Scientist: The target is H/ACA ribonucleoprotein complex subunit 2 from Trypanosoma cruzi.

Target sequence: MTAEISEKAFPLAGDRLTQTILDLVQEASNAKMIKKGANEATKALNRGIADLIVLAGDTNPIEILLHLPLLCEDKNVPYVFVPSKTALGRAAQVSRNAVALAILQSENSPVSAKVQAVKLEIERLL

Starting minibinder: SIEKYVELFYEFLEKAESGEFTRLFQREFRREYREKKKGLSEEEFREFLQEVFEKAFKRYEEQQ

In silico complex, binder last:
Amino acid sequence: MTAEISEKAFPLAGDRLTQTILDLVQEASNAKMIKKGANEATKALNRGIADLIVLAGDTNPIEILLHLPLLCEDKNVPYVFVPSKTALGRAAQVSRNAVALAILQSENSPVSAKVQAVKLEIERLL
Amino acid sequence: SIEKYVELFYEFLEKAESGEFTRLFQREFRREYREKKKGLSEEEFREFLQEVFEKAFKRYEEQQ
Repeated sequence: MTAEISEKAFPLAGDRLTQTILDLVQEASNAKMIKKGANEATKALNRGIADLIVLAGDTNPIEILLHLPLLCEDKNVPYVFVPSKTALGRAAQVSRNAVALAILQSENSPVSAKVQAVKLEIERLL
Repeated sequence: SIEKYVELFYEFLEKAESGEFTRLFQREFRREYREKKKGLSEEEFREFLQEVFEKAFKRYEEQQ
């Protein structure tokens, strides 16, 4: 079986935006500004502290992520799929795959400017 | 609950027979849902999804 990207993974970042997002995730991880996992991302959204949600489009089964897009729409938080859970896990500095994470809100961090740029790029996918 | 909304949303996506239509439906949903009053009942959300599905289908046919 190949690790195909689900059609339900919308919006999906292209190659350049994916690299920008992965670099951002790594910077946010270094700054301890991420919550890893679908449950932790859900909590961050419900608590109003999430600034960006990143999901992996090759998650199997992808249904474990599918509440997050709708919750993000309800909370007006941008979200995006990247193609590879392996790449996302590496960027988040975990030893295994990462299928979902939240980048947290912050003031005046070097991460916040890049999150703003990524938000604009995500809107251009729509 | 959000779980029921998720079930309904992806029930409609399973009806999509092509990747192009799947993307059109998801894009149209995002546009329409941003404007929709939140707190819909399950039946109201189903009706909303049906309307979005029909709009996406009309756009899909026009592009063929």

Colleague: Every structure and binding effect here is inferred by computation rather than observed.

Scientist: Does Y33E, in the binder's second helix, do anything to binding at all?

Colleague: Yes, it is predicted to weaken it greatly. Tyr33 rests against the target's Glu73 and Asp74 and hydrogen-bonds to Asp74. With glutamate, no reliable bound arrangement emerges. Losing the ring and bringing negative charge toward these acids could both contribute. The starting design remains the incumbent, our best so far.

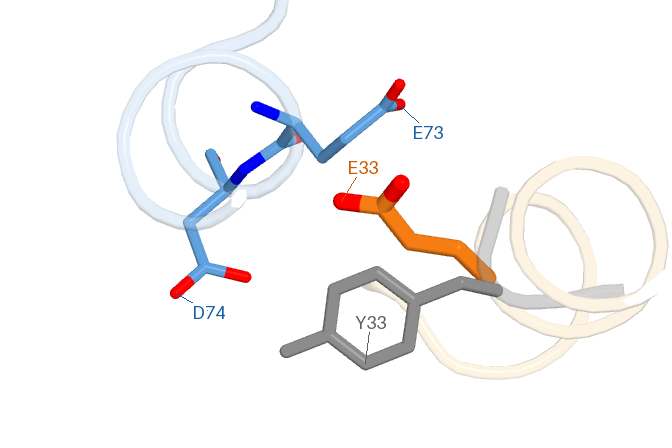
Y33E overlaid on the earlier pose near Glu73 and Asp74, with the old side chain gray, the new one orange and target residues blue. In every panel, a dashed line is a polar contact in that particular model; the text follows the consensus of the predictions, so the two can differ.

Scientist: Before I put V6I and Y10D, in the first helix, on the order sheet, do they hurt binding?

Colleague: No, the prediction is essentially neutral, so neither is kept. Ile6 lies against the target's His67 and Leu70, as valine does. Like tyrosine, Asp10 touches the target's Leu66, and it forms a salt bridge with Lys8, but sits near the like-charged Glu63. Attraction and repulsion may cancel.

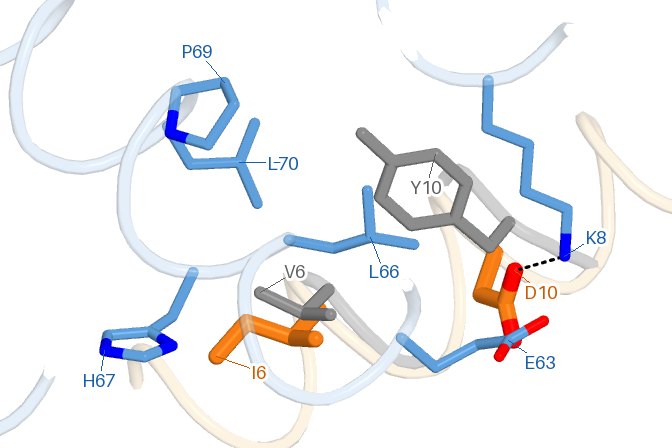
Y10D and V6I with target Lys8, Glu63, Leu66, His67 and Leu70.

Scientist: Do R31Q and Y33L, in the second helix, leave binding intact?

Colleague: No, they severely impair predicted binding, and the placement becomes uncertain. The binder's Arg31 only grazes the target's Leu126, so I suspect the loss of Tyr33, though the replacements aren't separated. Leucine adds no charge, but it cannot supply tyrosine's hydrogen bond to the target's Asp74.

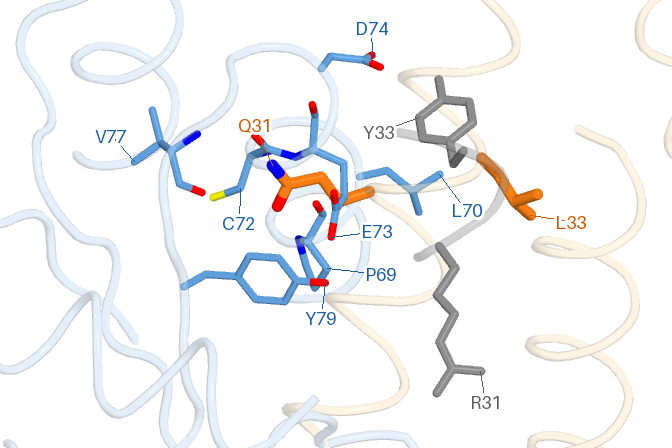
Y33L and R31Q overlaid on the earlier pose, with target residues including Leu70, Glu73 and Asp74.

Scientist: Tell me plainly whether T22I, in the second helix, helps or harms.

Colleague: Neither, really, in the model. Thr22 leans on the target's Glu7, which isoleucine only brushes. The binder's Arg23 loses its salt bridge to that glutamate, while its Arg31 gains a hydrogen bond to the backbone of target Leu126. It looks like an even trade, and the incumbent stays.

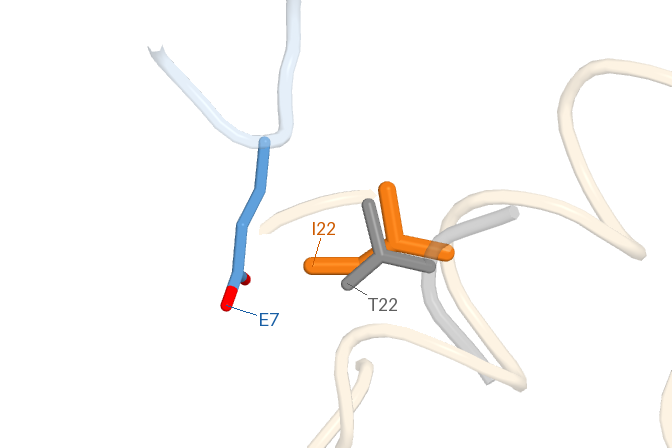
T22I beside target Glu7.

Scientist: Does R30N, further along that helix, affect binding at all?

Colleague: Yes, it is predicted to weaken it, with no dependable docking. Arg30 forms a salt bridge with the target's Glu73 and lies against Leu126. Short, polar asparagine probably replaces neither the charge pairing nor the nonpolar contact, and I can't tell from this which matters.

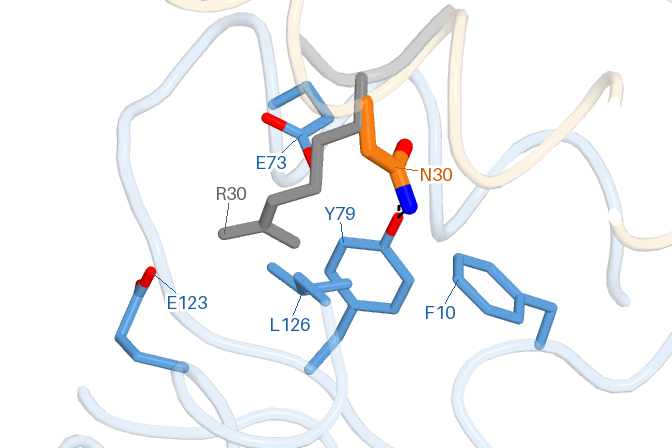
R30N with target Phe10, Glu73, Tyr79, Glu123 and Leu126.

Scientist: Before I order F29I, next door, does it hurt binding?

Colleague: Yes, predicted binding suffers badly. The binder's Phe29 sits against Leu70 on a target helix, and with isoleucine the model finds no convincing complex. Both side chains are hydrophobic, so the ring's reach or flat shape probably matters, either at the interface or within the binder's fold.

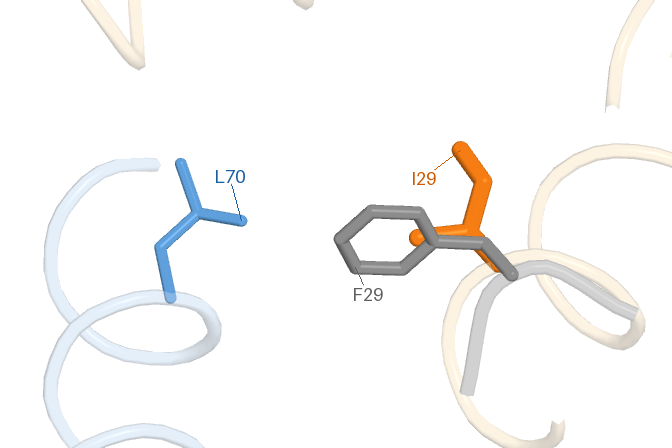
F29I beside target Leu70.

Scientist: Do I2F and Y5K, early in the first helix, leave binding intact?

Colleague: Yes, and they greatly improve it in the prediction, making this variant the incumbent. Ile2 reaches only the target's Leu70, whereas Phe2 spreads across His67, Leu70 and Leu71. Tyr5 has no lasting contact, and Lys5 just skims target Leu70. The binder's Tyr33 also gains contact with that leucine as Phe9 loses it. Broader hydrophobic coverage is a plausible cause, but the credit belongs to the pair.

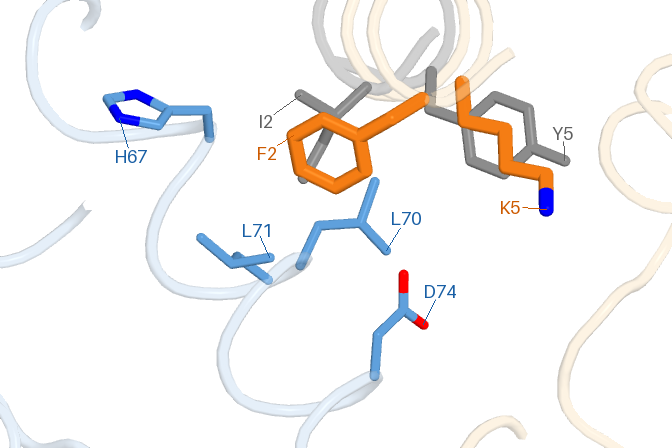
I2F and Y5K with target His67, Leu70, Leu71 and Asp74.

Scientist: Tell me plainly whether E14F, in the first helix, with R31G, in the second, helps or harms.

Colleague: It harms predicted binding. Glu14 has a salt bridge to the target's Lys8, despite lying near Glu63. Phenylalanine exchanges that for packing against these residues and Leu66. Gly31 gives up arginine's hydrogen bond to the backbone of target Leu126, and glycine also tends to destabilize helices. Either replacement could be responsible.

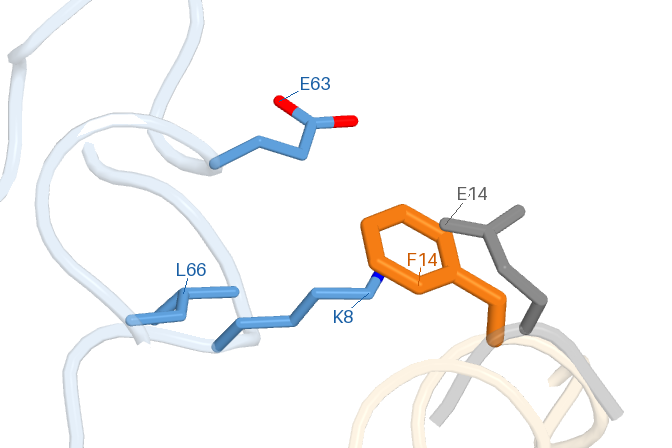
E14F with target Lys8, Glu63 and Leu66.

Scientist: Do R27A and R30E, in the second helix, do anything to binding?

Colleague: Yes, predicted binding weakens sharply, and no trustworthy pose remains. Arg27 lies against the target's Phe10 and hydrogen-bonds to the Leu126 backbone. In this incumbent, Arg30 touches the target's Pro11, Tyr79 and Leu126 and pairs with Glu73. Alanine removes most of a side chain, while glutamate would face a like charge. Both may cost something.

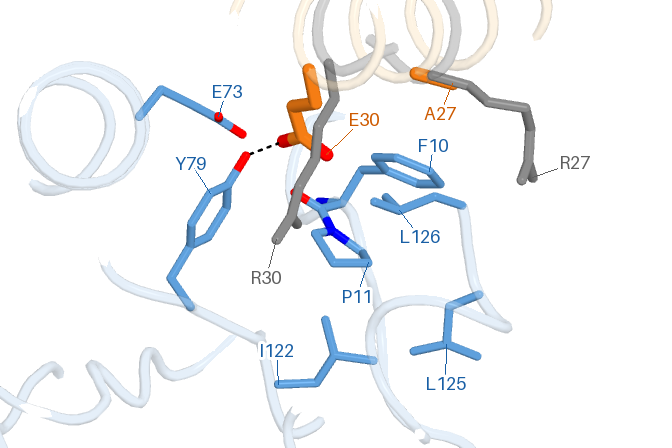
R30E and R27A with target residues including Phe10, Glu73, Tyr79 and Leu126.

Scientist: Before K5W, in the first helix, goes on the order sheet, does it hurt binding?

Colleague: Yes, the predicted loss is large. Lys5 has only glancing contact with the target's Leu70, and tryptophan merely skims Leu70 and Asp74. Contacts shift elsewhere, with the binder's Arg31 losing its hydrogen bond to target Leu126. These changes don't readily explain so big a drop.

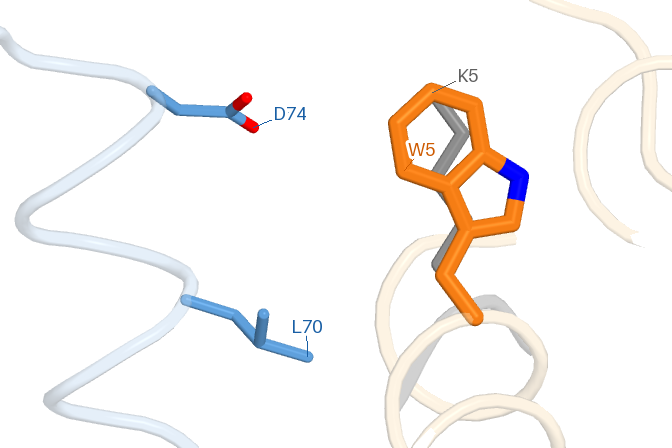
K5W near target Leu70 and Asp74.

Scientist: Does Y10K, in the same helix, leave binding intact?

Colleague: Yes, and it improves predicted binding, so it joins I2F and Y5K in the incumbent. Both tyrosine and lysine hydrogen-bond to the backbone of the target's Glu63 and rest on Leu66, so the contacts alone don't explain the gain. Positive charge may suit the surroundings of that glutamate, although no salt bridge appears.

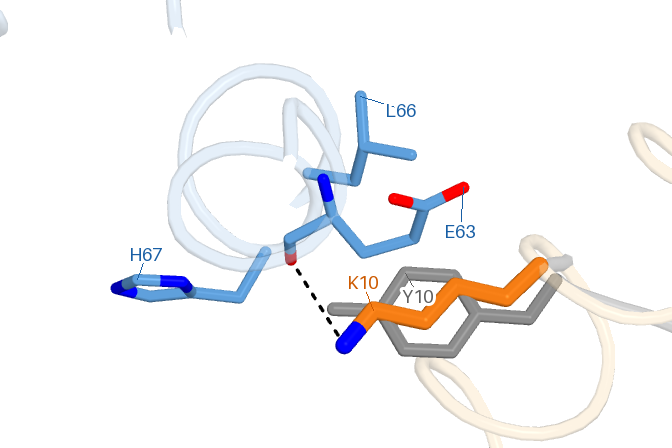
Y10K with target Glu63, Leu66 and His67.

Scientist: Plainly, do R30T and R34Q, in the second helix, help or harm?

Colleague: Neither, really, as computed, and they aren't retained. Of arginine's contacts, Thr30 keeps only the target's Leu126, giving up the Glu73 salt bridge. Position 34 trades a salt bridge with the target's Glu123 for hydrogen bonds to the side chain and backbone of Glu73. Those bonds may compensate, or the charge pairs may be worth less than they look.

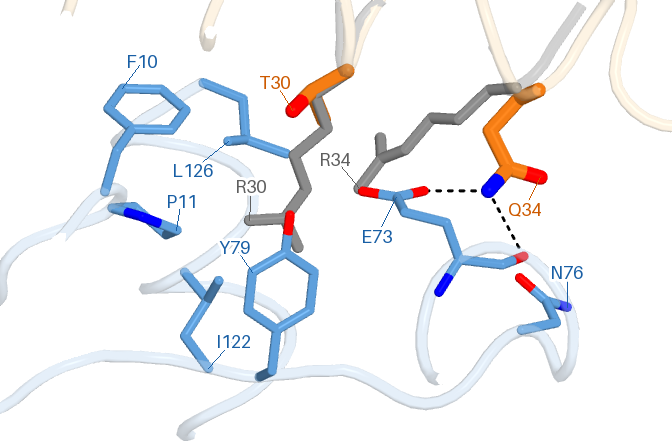
R30T and R34Q with target residues including Phe10, Glu73, Tyr79 and Leu126.

Scientist: Does F2V, at the start of the first helix, change binding at all?

Colleague: Yes, it is predicted to weaken it greatly. Phe2 covers the target's His67, Leu70 and Leu71, while valine makes no persistent contact and is presumably too short. This single replacement supports the idea that the ring contributes to the earlier gain from I2F and Y5K.

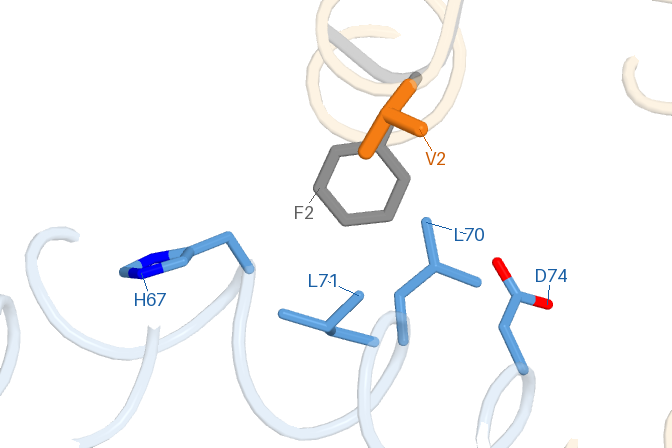
F2V with target His67, Leu70, Leu71 and Asp74.

Scientist: Before I order F2W together with F45I, in the third helix, do they hurt binding?

Colleague: Yes, binding suffers heavily in the prediction. Trp2 keeps the target's Leu70 and Leu71 but misses His67. Phe45 touches target Leu70, whereas isoleucine doesn't, and the binder's Tyr33 loses that contact too. The fit around this leucine seems disturbed, though I can't divide the blame.

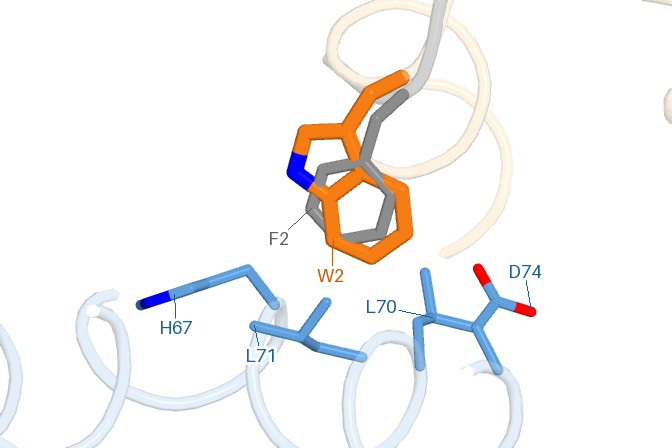
F2W with target His67, Leu70, Leu71 and Asp74.

Scientist: Does T22R, in the second helix, leave binding intact?

Colleague: No, it impairs predicted binding. Thr22 now rests on the target's Lys8. Arginine keeps that contact and adds a salt bridge to Glu7, but the binder's Arg31 loses its hydrogen bond to target Leu126. Perhaps the long, charged side chain sits poorly beside a lysine. An extra salt bridge doesn't guarantee a better design.

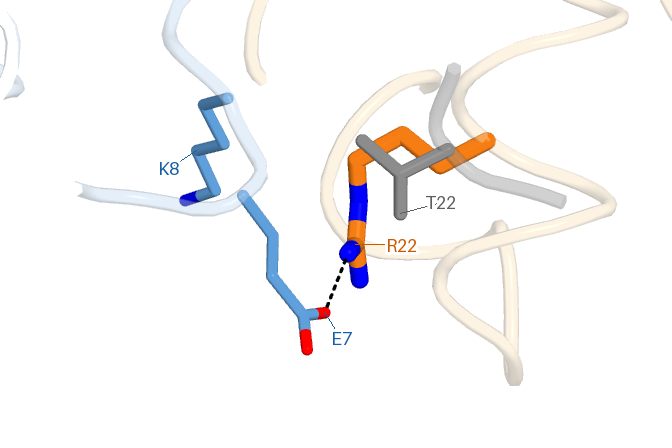
T22R with target Glu7 and Lys8.

Scientist: Tell me plainly whether K38H, in a binder loop, with F45L, in the third helix, helps or harms.

Colleague: It harms, according to the model. Lys38 lies against the target's Asp74 and Phe45 against Leu70, and neither replacement holds a contact. Histidine is shorter than lysine and mostly uncharged, and leucine has less reach than phenylalanine. Both variants lacking Phe45 fare worse, but each carries another replacement.

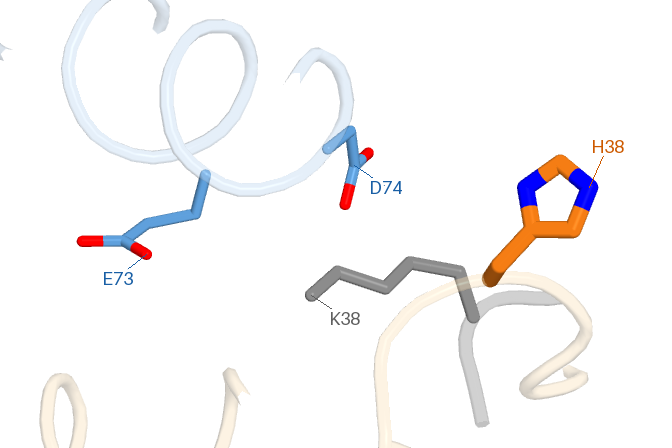
K38H near target Glu73 and Asp74.

Scientist: Does E42D, in the third helix, do anything to binding?

Colleague: Not really, it's predicted to be neutral. Neither acid stays in touch with the target, and the charge is unchanged. The binder's Arg27 picks up contact with target Leu126, to no evident benefit, so the incumbent stands.

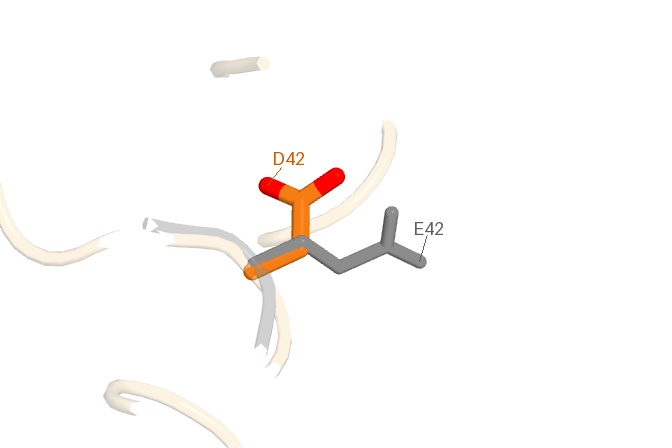
E42D, with no target residue close enough to draw.

Scientist: Before I order T22I on the current incumbent, does it hurt binding?

Colleague: No, the prediction is again essentially neutral, and it isn't kept. Threonine touches the target's Lys8, while isoleucine touches Glu7 as well. Extra nonpolar surface apparently earns little against this charged loop.

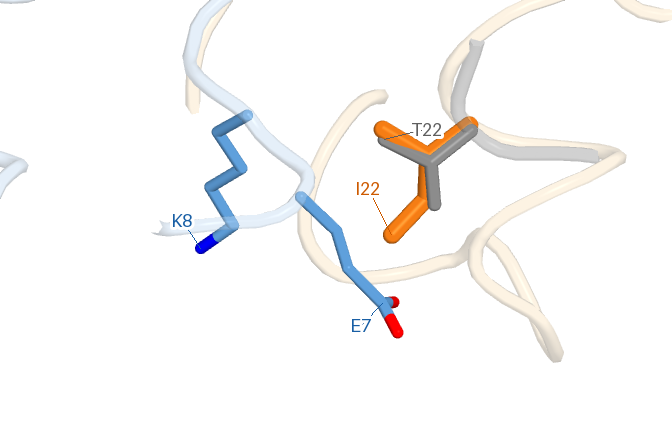
T22I with target Glu7 and Lys8.

Scientist: Does R30I, in the second helix, leave binding intact?

Colleague: Yes, and predicted binding improves, so this becomes the incumbent. Isoleucine gives up arginine's contacts with the target's Pro11, Glu73 and Tyr79, keeps Leu126 and adds Phe10. The binder's Arg23 also meets target Phe10, and its Arg34 settles against Glu73. I infer that nonpolar packing matters more here than the salt bridge. That fits the poor results with asparagine and glutamate and the tolerance of threonine, which is branched like isoleucine, although the last two come with other replacements.

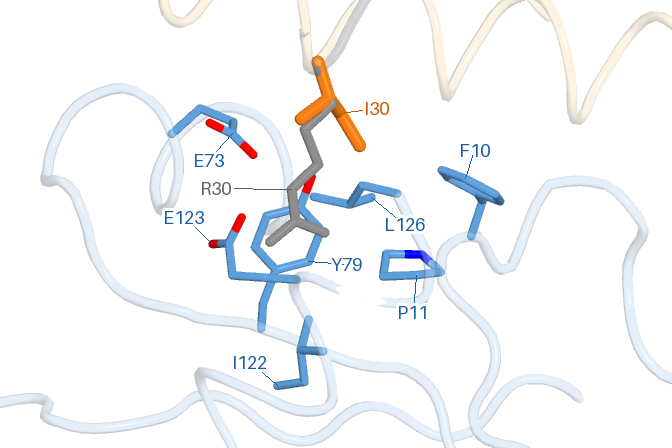
R30I with target residues including Phe10, Glu73, Tyr79 and Leu126.

Scientist: Which design is best overall?

Colleague: That last variant, which carries I2F, Y5K, Y10K and R30I. Its predicted binding is far better than the starting design's, and its interface is modelled with confidence.

Final sequence: SFEKKVELFKEFLEKAESGEFTRLFQREFIREYREKKKGLSEEEFREFLQEVFEKAFKRYEEQQ

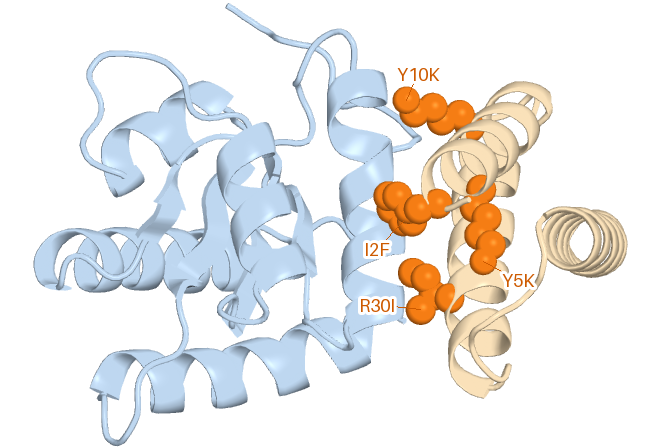
The final complex, with the target pale blue, the binder pale orange and side chains that differ from the start as orange spheres.

Scientist: So what does this target want from a binder?

Colleague: The predictions favor aromatic rings around the target's Leu70. On the binder, that means Phe2, which also covers the target's His67 and Leu71, along with Phe29, Tyr33 and probably Phe45. Tyr33 also supplies a hydrogen bond to target Asp74. The target's Phe10 and Leu126 form another nonpolar patch, best served by isoleucine among the side chains tried at binder position 30.

Around these patches, the predictions favor lysine at binder position 10, near target Glu63, and lysine over tryptophan at position 5. The best design also retains Glu14 opposite target Lys8, Arg27 and Arg31 at the target's C-terminus, and Arg34 and Lys38 along its acidic Glu73 and Asp74, though none of these is tested alone.

They argue against shrinking the binder's Phe2 or Phe29, replacing its Tyr33, putting asparagine or probably glutamate at position 30, and adding arginine at position 22. Conservative replacements at positions 22 and 42 are expected to change little.